Side-chain swaps in a minibinder designed against a CinA domain protein

The target is a bacterial CinA C-terminal domain-containing protein, possibly represented here by a single domain. The binding site consists of a β-strand, the loops at either end of it, and neighbouring helical surfaces.

Target sequence: MADPTAPVKDIAQLAQQHGFTVGAAESLTGGAISSALAQGEGAADWYHGTVVSYHKTVKFDLLGVTPGPVITERCAIEMAQGATRVLEADAVVSTTGAGGPDEEEGHPPGTVYVGVMVRGEVTCSKLELDGDPEEIVQEATQRSLELLLEQLRAATG

Starting sequence of the 79-residue minibinder: SKKYELKKPLPPGKPPNSIVLAPGEVEVDGDEVIVKARGIEFTFPRDDVLSVNPDPKKPPVVFFAGDDAKAPKIRRLKR

Predicted starting complex, target first:
């Protein structure tokens, strides 16, 4: 299980200091990012929630992702954009990928796209993680929170 | 909040879809489950909802059906 204390502590501090509202859109991570963010200090003031869209139709219908393959940079970006609207959050991290044990959409397990949108600026990172499904989910969770923190710092630096 | 019985079996090996709104409230009213937060209402047909977290001390979590789920209706109460 990822340690939510390190990145979430700093995320909470920046959110409180700069007035960010924070949310997430998850797929393979299944609520782990949400659980970590909810534990952050003062979360009632800045954490607006999470959408877990494990199935494709929820990505398309709720988050407004363009129908098509979901283990893609485009899907991660669109999940983040959709969650910004649905959660009314100005800083959102999204994850989509192959959690394993089988490949998905032609991608080996551990292929994960992480989107981050902070006050209109969007980035996406591709991860190639090792391990069994549980290890992939744990690492994807940690790396997603770190990438969110990086973009929050960049927006305030 | 009312406790919900699971209406359909969850797909093997996968969690259901969910939405968490913090802070927020959940209400079950007839054929609808309504999640309210910050002047926004997300309305699910009751038949699409698998479970609602009943703990009033935590942000509400609505779990809803996989590929059969429809997107909730969204209503904003301020303009």
């Amino acid at each position: 299980m990822a340690d939510p204390t390190a990145p979430v502590k700093d995320i909470a501090q920046l959110a409180q200091q700069h007035g960010f509202t924070v949310g997430a859109a998850e797929s393979l991570t299944g609520g782990a990012i949400s659980s970590a963010l909810a534990q952050g200090e003062g979360a009632a003031d800045w954490y607006h929630g999470t959408v877990v869209s494990y199935h494709k139709t929820v990505k398309f219908d709720l988050l407004g992702v363009t129908p098509g393959p979901v283990i893609t940079e485009r899907c991660a970006i669109e999940m983040a954009q959709g969650a910004t609207r649905v959660l009314e959050a100005d800083a959102v991290v999204s994850t989509t990928g192959a959690g394993g044990p089988d490949e998905e959409e032609g991608h080996p397990p551990g292929t994960v796209y992480v989107g981050v949108m902070v006050r209109g600026e969007v980035t996406c990172s591709k991860l190639e993680l090792d391990g069994d499904p549980e290890e992939i989910v744990q690492e994807a969770t940690q790396r997603s929170l770190e990438l969110l923190l990086e973009q929050l710092r960049a927006a305030t630096g | 909040s009312k406790k919900y019985e699971l209406k359909k079996p969850l797909p093997p090996g996968k969690p259901p879809n969910s939405i968490v709104l913090a802070p927020g409230e959940v209400e079950v009213d007839g054929d609808e489950v309504i999640v309210k937060a910050r002047g926004i209402e997300f309305t699910f047909p009751r038949d699409d909802v698998l479970s609602v977290n009943p703990d009033p001390k935590k942000p509400p979590v609505v779990f809803f059906a996989g590929d059969d789920a429809k997107a909730p209706k969204i209503r904003r109460l301020k303009r």

All structures and binding changes described here are computational predictions, not experimental observations. Each variant is built from and compared with the reference, meaning the best design so far. Target residues are labelled as such, and all others belong to the binder.

In the starting design, the binder's second strand pairs with the target strand. S18, V20 and the nearby loop residue A22 form backbone hydrogen bonds with target V52, T50 and H48, respectively. N17 hydrogen-bonds to target Y54 and H55, while I19, F42 and F64 rest against target V51, V86 and V58. R38 hydrogen-bonds to target H48 and L87, and R76 forms a salt bridge with target E88.

One would expect the N17I/V20H/R76E variant to bind the target more weakly than the starting design, which remains the reference. No reliable bound structure emerges, so any explanation rests on the original contacts. Isoleucine cannot reproduce the side-chain hydrogen bonds of N17, histidine adds polar bulk to the paired strand, and glutamate puts a negative charge where R76 pairs with target E88. Any of the three could contribute.

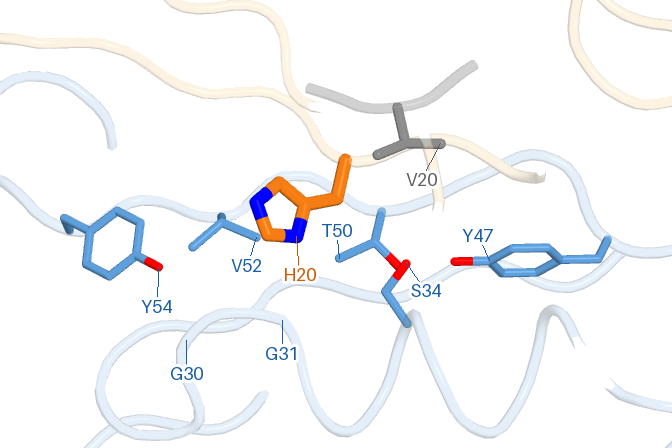
The V20H swap near target S34, Y47, T50 and V52, with the old side chain in gray, the new one in orange and target residues in blue. Throughout, dashed lines are the polar contacts of just the one model drawn; the text goes by what most predictions agree on, which may be fewer bonds.

The S18M variant is predicted to keep about the affinity of the reference and is not carried forward. The backbone hydrogen bond to target V52 persists, and methionine adds side-chain packing against the same residue. Elsewhere, D67 loses contact with target H55. The gain and loss may offset each other, or the position may contribute mainly through its backbone.

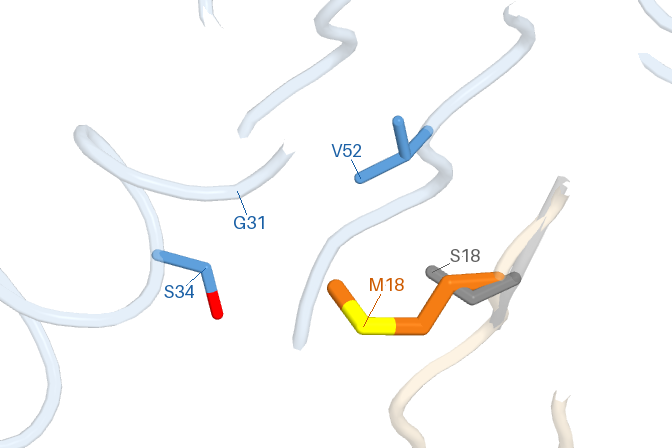
The S18M swap with target G31, S34 and V52.

Taken on its own, N17H appears to disfavor binding in the prediction, and it is dropped. N17 hydrogen-bonds to the backbone of target Y54 and H55 and to the target H55 side chain, while also touching target V58. The histidine variant cannot be placed on the target with confidence. Histidine can form hydrogen bonds too, but its larger ring probably cannot match the geometry of the compact amide against this loop.

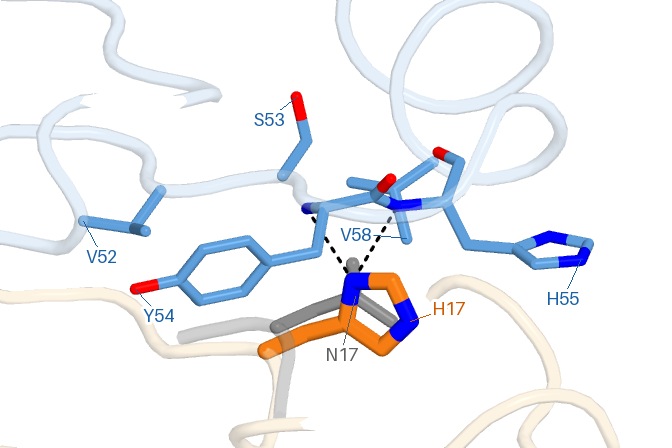
The N17H swap with target S53, Y54, H55 and V58.

With R38H, the modelled binder may well bind the target much as before, so arginine stays. R38 lies against target H48 and hydrogen-bonds to its side chain and to the backbone of target H48 and L87. Histidine gives up these bonds but packs against target H48 and E88, and I40 gains a contact with target V86. The new packing may compensate, or the arginine's bonds may be worth little in competition with water.

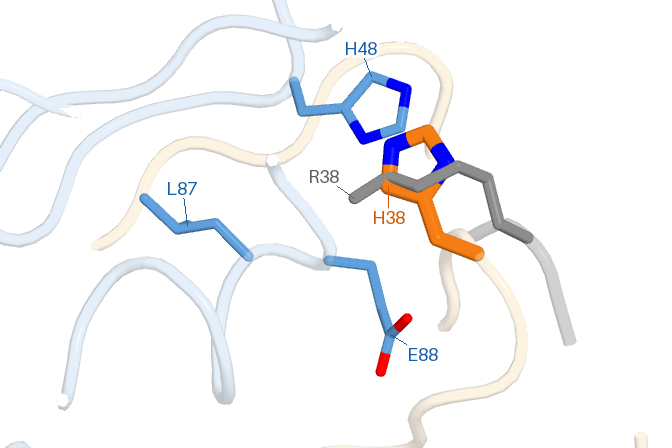
The R38H swap with target H48, L87 and E88.

The computed effect of K14M/N17F/I19L is affinity-reducing, and the reference is unchanged. In the reference, K14 leans on target Y54 and I19 on target V51, but the variant has no dependable binding mode for comparison. Replacing the hydrogen-bonding amide of N17 with a bulky nonpolar ring is a plausible cause, consistent with N17H, although the three effects cannot be separated.

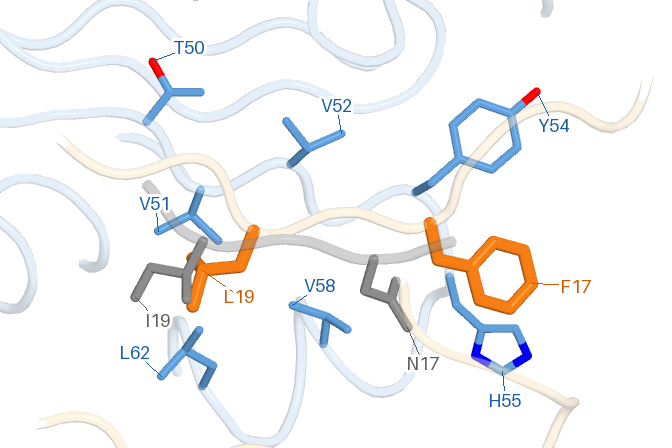
The N17F and I19L swaps with target V51, Y54, H55 and V58.

I19S is expected to weaken binding and is set aside. I19 packs against target V51 from within the paired strand, whereas the serine variant's placement is uncertain. A small hydroxyl-bearing side chain would leave that nonpolar surface poorly covered, which suggests that the strand pairing needs hydrophobic support.

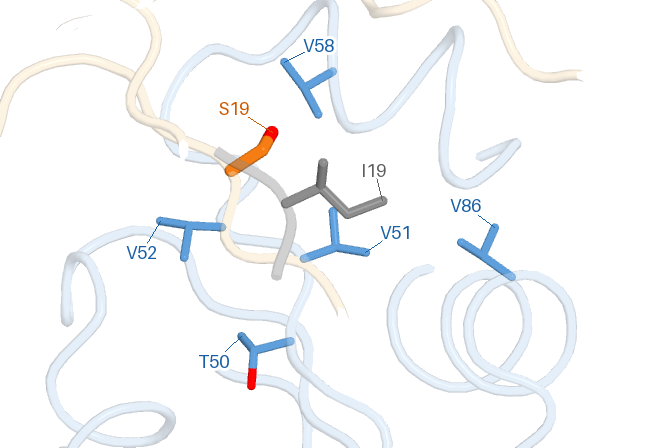
The I19S swap with target V51, V58 and V86.

One would expect N17F/R38H/D67R to bind less tightly than the reference, and it too is discarded. No convincing complex is obtained. The swaps remove the hydrogen-bonding groups of N17 and R38 and reverse the charge of D67, which lies against target H55. Since R38H alone is roughly neutral, suspicion falls on N17F, though D67R or the combination could also be responsible.

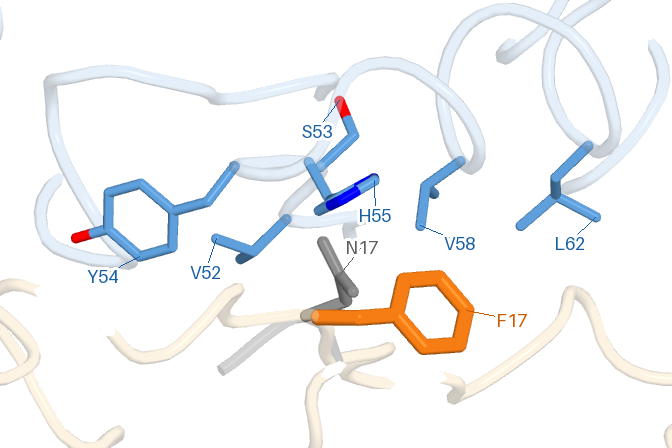
The N17F swap with target Y54, H55, V58 and L62.

The A69M variant is predicted to gain affinity and becomes the reference. In this binder loop, alanine only grazes target T57, and methionine makes similarly faint contact with target V58. Elsewhere, V20 gains packing against target T50 and the G66 backbone gains a hydrogen bond to target T57, while A71 loses contact with target L62. The direct contact explains little, but the longer side chain may help the loop settle against the target helix.

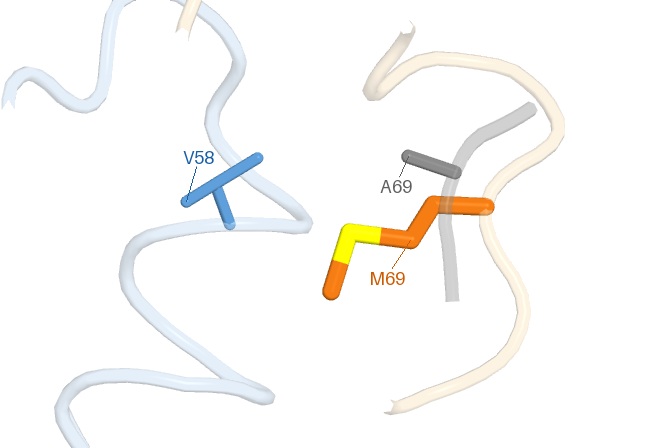
The A69M swap with target V58.

Taken together, P15K/I19L/P72M appear to favor binding in the model, and all three enter the reference. P15 touches target G30 and Y54, and lysine keeps only the latter contact. Leucine exchanges the packing of I19 against target V51 for light contacts with target T50, V51, V86 and L87. Methionine at position 72 packs against target L62, which proline only brushes. M69 also gains contacts with target T57 and D61, while V20 loses its packing against target T50. Better coverage of the target helix is a reasonable explanation, but this variant cannot assign credit to one swap.

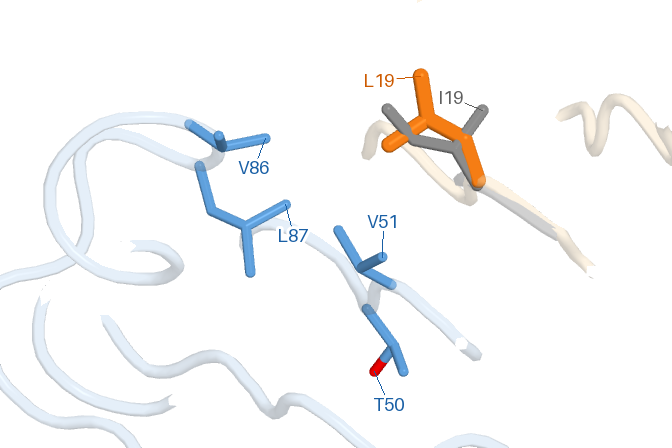
The I19L swap with target T50, V51, V86 and L87.

With P60A, the binder may well bind more avidly, according to the prediction, and the swap is carried forward. Position 60 lies in the binder's seventh strand, and neither residue there makes a lasting contact with the target. The only new contact is between R38 and target E88. Removing a proline may relieve strain in the strand, but the contacts alone do not account for the gain.

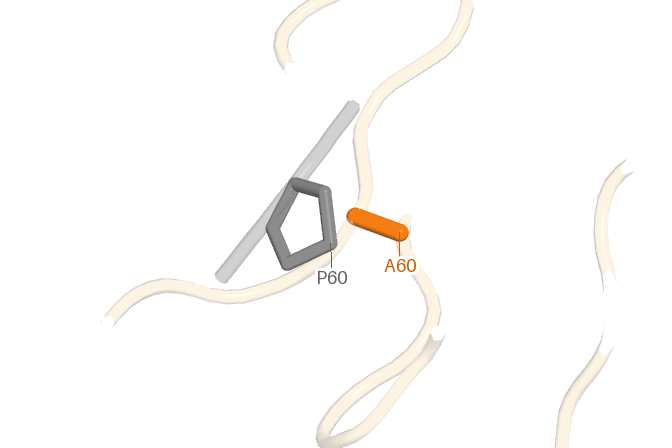
The P60A swap, with no target residue close enough to be drawn.

The computed effect of S18Y/A65H/M69I is strongly affinity-reducing, and the reference stands. In the reference, the backbones of S18 and A65 hydrogen-bond to target V52 and H55, respectively, and M69 lies across target T57, V58 and D61. The variant yields no trustworthy bound structure. Two large rings in place of small residues may crowd those backbone bonds, and branched isoleucine lacks the reach of methionine. Their separate contributions are unknown.

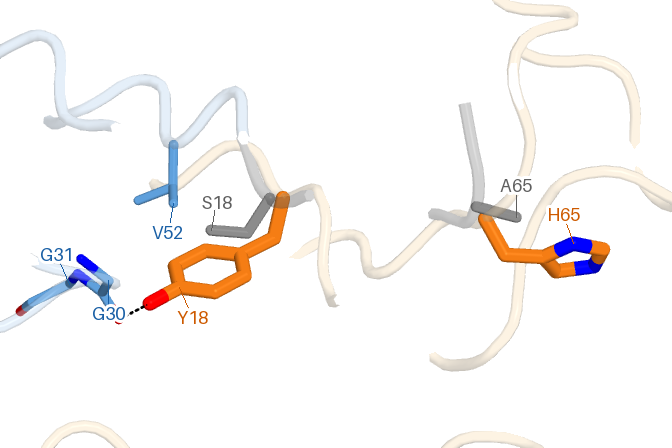
The S18Y and A65H swaps with target G30, G31 and V52.

M72P, which restores the starting residue, is expected to weaken binding, so methionine is retained. Proline still contacts target L62, but the surrounding interface shifts. F64 loses its packing against target V58, and both G66 and M69 lose their contacts with target T57. New contacts from F63 to target V58 and from A71 to target D61 apparently do not compensate. This single swap supports a benefit from M72, perhaps because it lets the neighbouring loop sit better on the helix than rigid proline does.

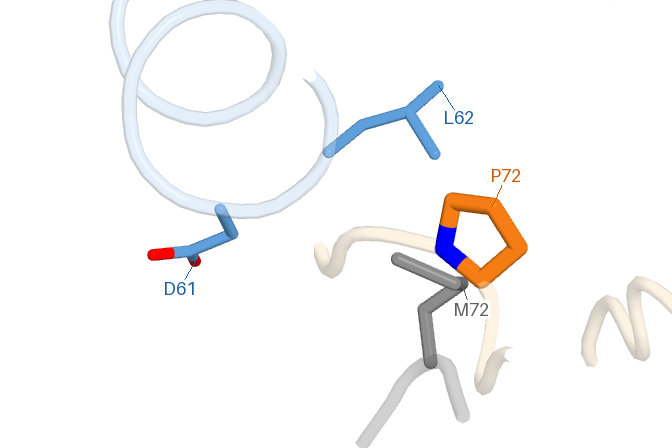
The M72P swap with target D61 and L62.

One would expect the L19K variant to bind far more weakly than the reference, and it is rejected. L19 only lightly touches target T50, V51, V86 and L87, but these form a largely nonpolar environment. The variant's own binding mode is unresolved. Burying a charged amine there would probably be costly, and together with I19S the result points to a need for hydrophobic character at this position.

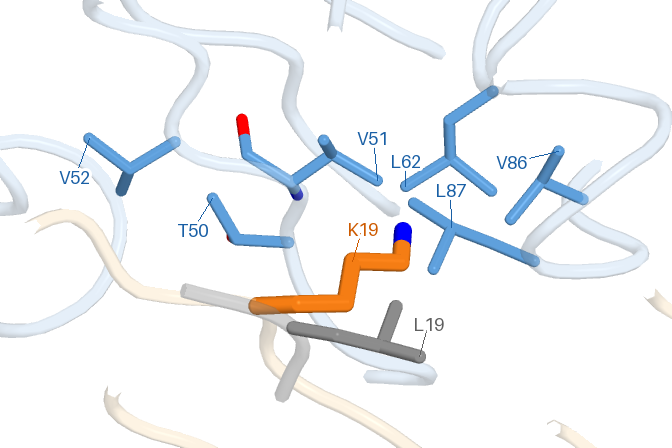
The L19K swap, laid onto the reference's pose, with target V51, L62, V86 and L87.

The S18I variant is predicted to lose affinity, and serine stays. Isoleucine keeps the backbone hydrogen bond with target V52 and adds packing against it, so the contacts do not explain the loss. Methionine adds the same contact without penalty in the starting design. The β-branched shape of isoleucine may fit less easily, although the two swaps are made in different backgrounds.

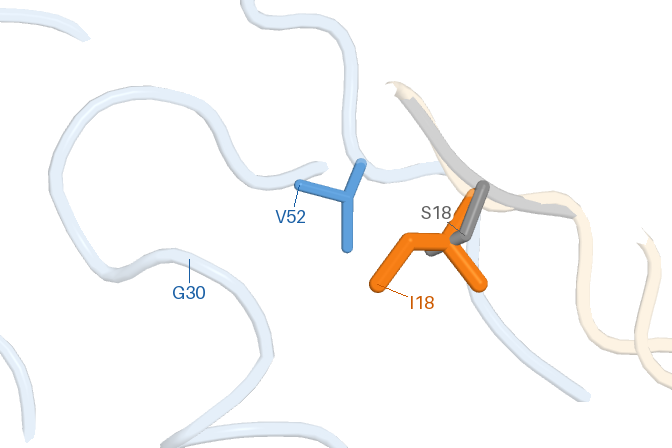
The S18I swap with target G30 and V52.

On its own, P23G appears to disfavor binding in the prediction and is not kept. Neither residue at this loop position has a persistent contact with the target, but neighbouring A22 loses its packing against target Y47. Proline restricts the backbone and glycine frees it, so P23 probably helps hold A22 in place just beyond the paired strand.

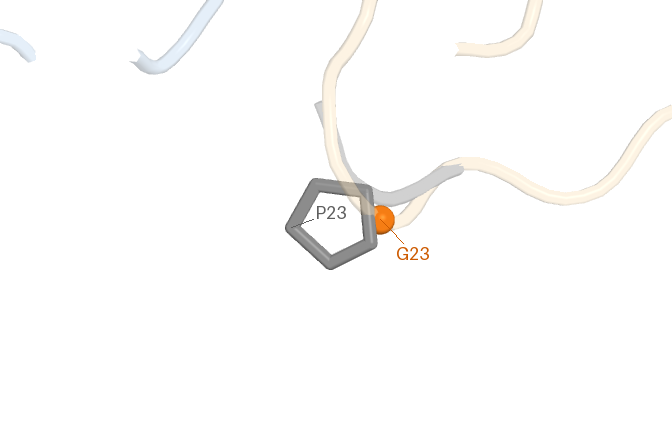
The P23G swap, with no target residue near enough to be shown.

With F64I, the modelled binder may well bind far less avidly, and phenylalanine is retained. F64 reaches from the seventh strand to target V58, whereas isoleucine makes no stable contact with the target. The A65 backbone hydrogen bond to target H55 and the M69 contact with target T57 also disappear. The aromatic ring seems both to cover the helix surface and to support the binder loop that follows it.

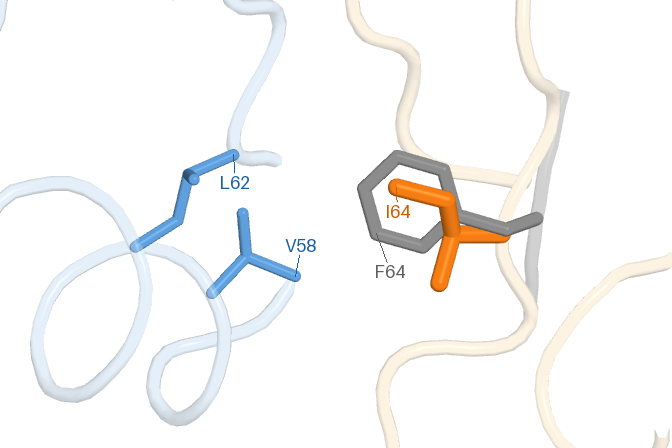
The F64I swap with target V58 and L62.

The best design overall carries P15K/I19L/P60A/A69M/P72M. It is predicted to bind far better than the starting design, and its interface is modelled with confidence.

Final sequence: SKKYELKKPLPPGKKPNSLVLAPGEVEVDGDEVIVKARGIEFTFPRDDVLSVNPDPKKPAVVFFAGDDMKAMKIRRLKR

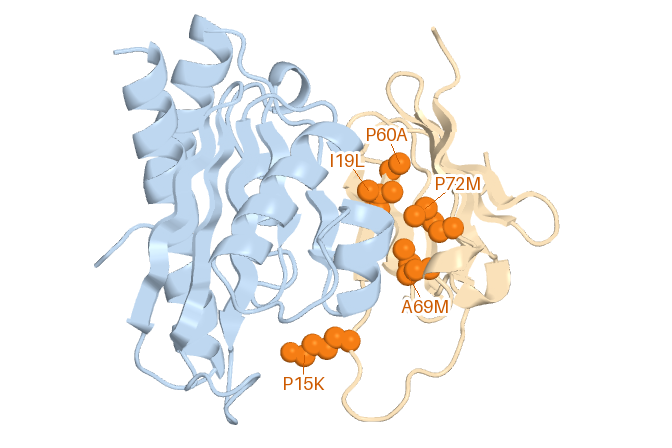
The final complex, with the target in pale blue, the binder in pale orange and side chains that differ from the start as orange spheres.

Against this target, the predictions favor a binder that pairs its backbone at positions 18, 20 and 22 with target V52, T50 and H48. Along that stretch they favor asparagine at 17 for the target Y54–H55 loop, serine or flexible methionine at 18, and an aliphatic residue such as leucine or isoleucine at 19. The target helix bearing T57, V58, D61 and L62 is best served by phenylalanine at 64 and long, nonpolar methionines at 69 and 72, with A65 and G66 supplying backbone hydrogen bonds. R38, I40, F42 and R76 complete the interface around target V86 to E88, although histidine is tolerated at 38 and the other three are not tested individually. Away from the interface, alanine is preferred at 60 and proline at 23. The predictions argue against rings at 17, isoleucine at 18 or 64, polar or charged side chains at 19, glycine at 23, and proline at 60 or 72.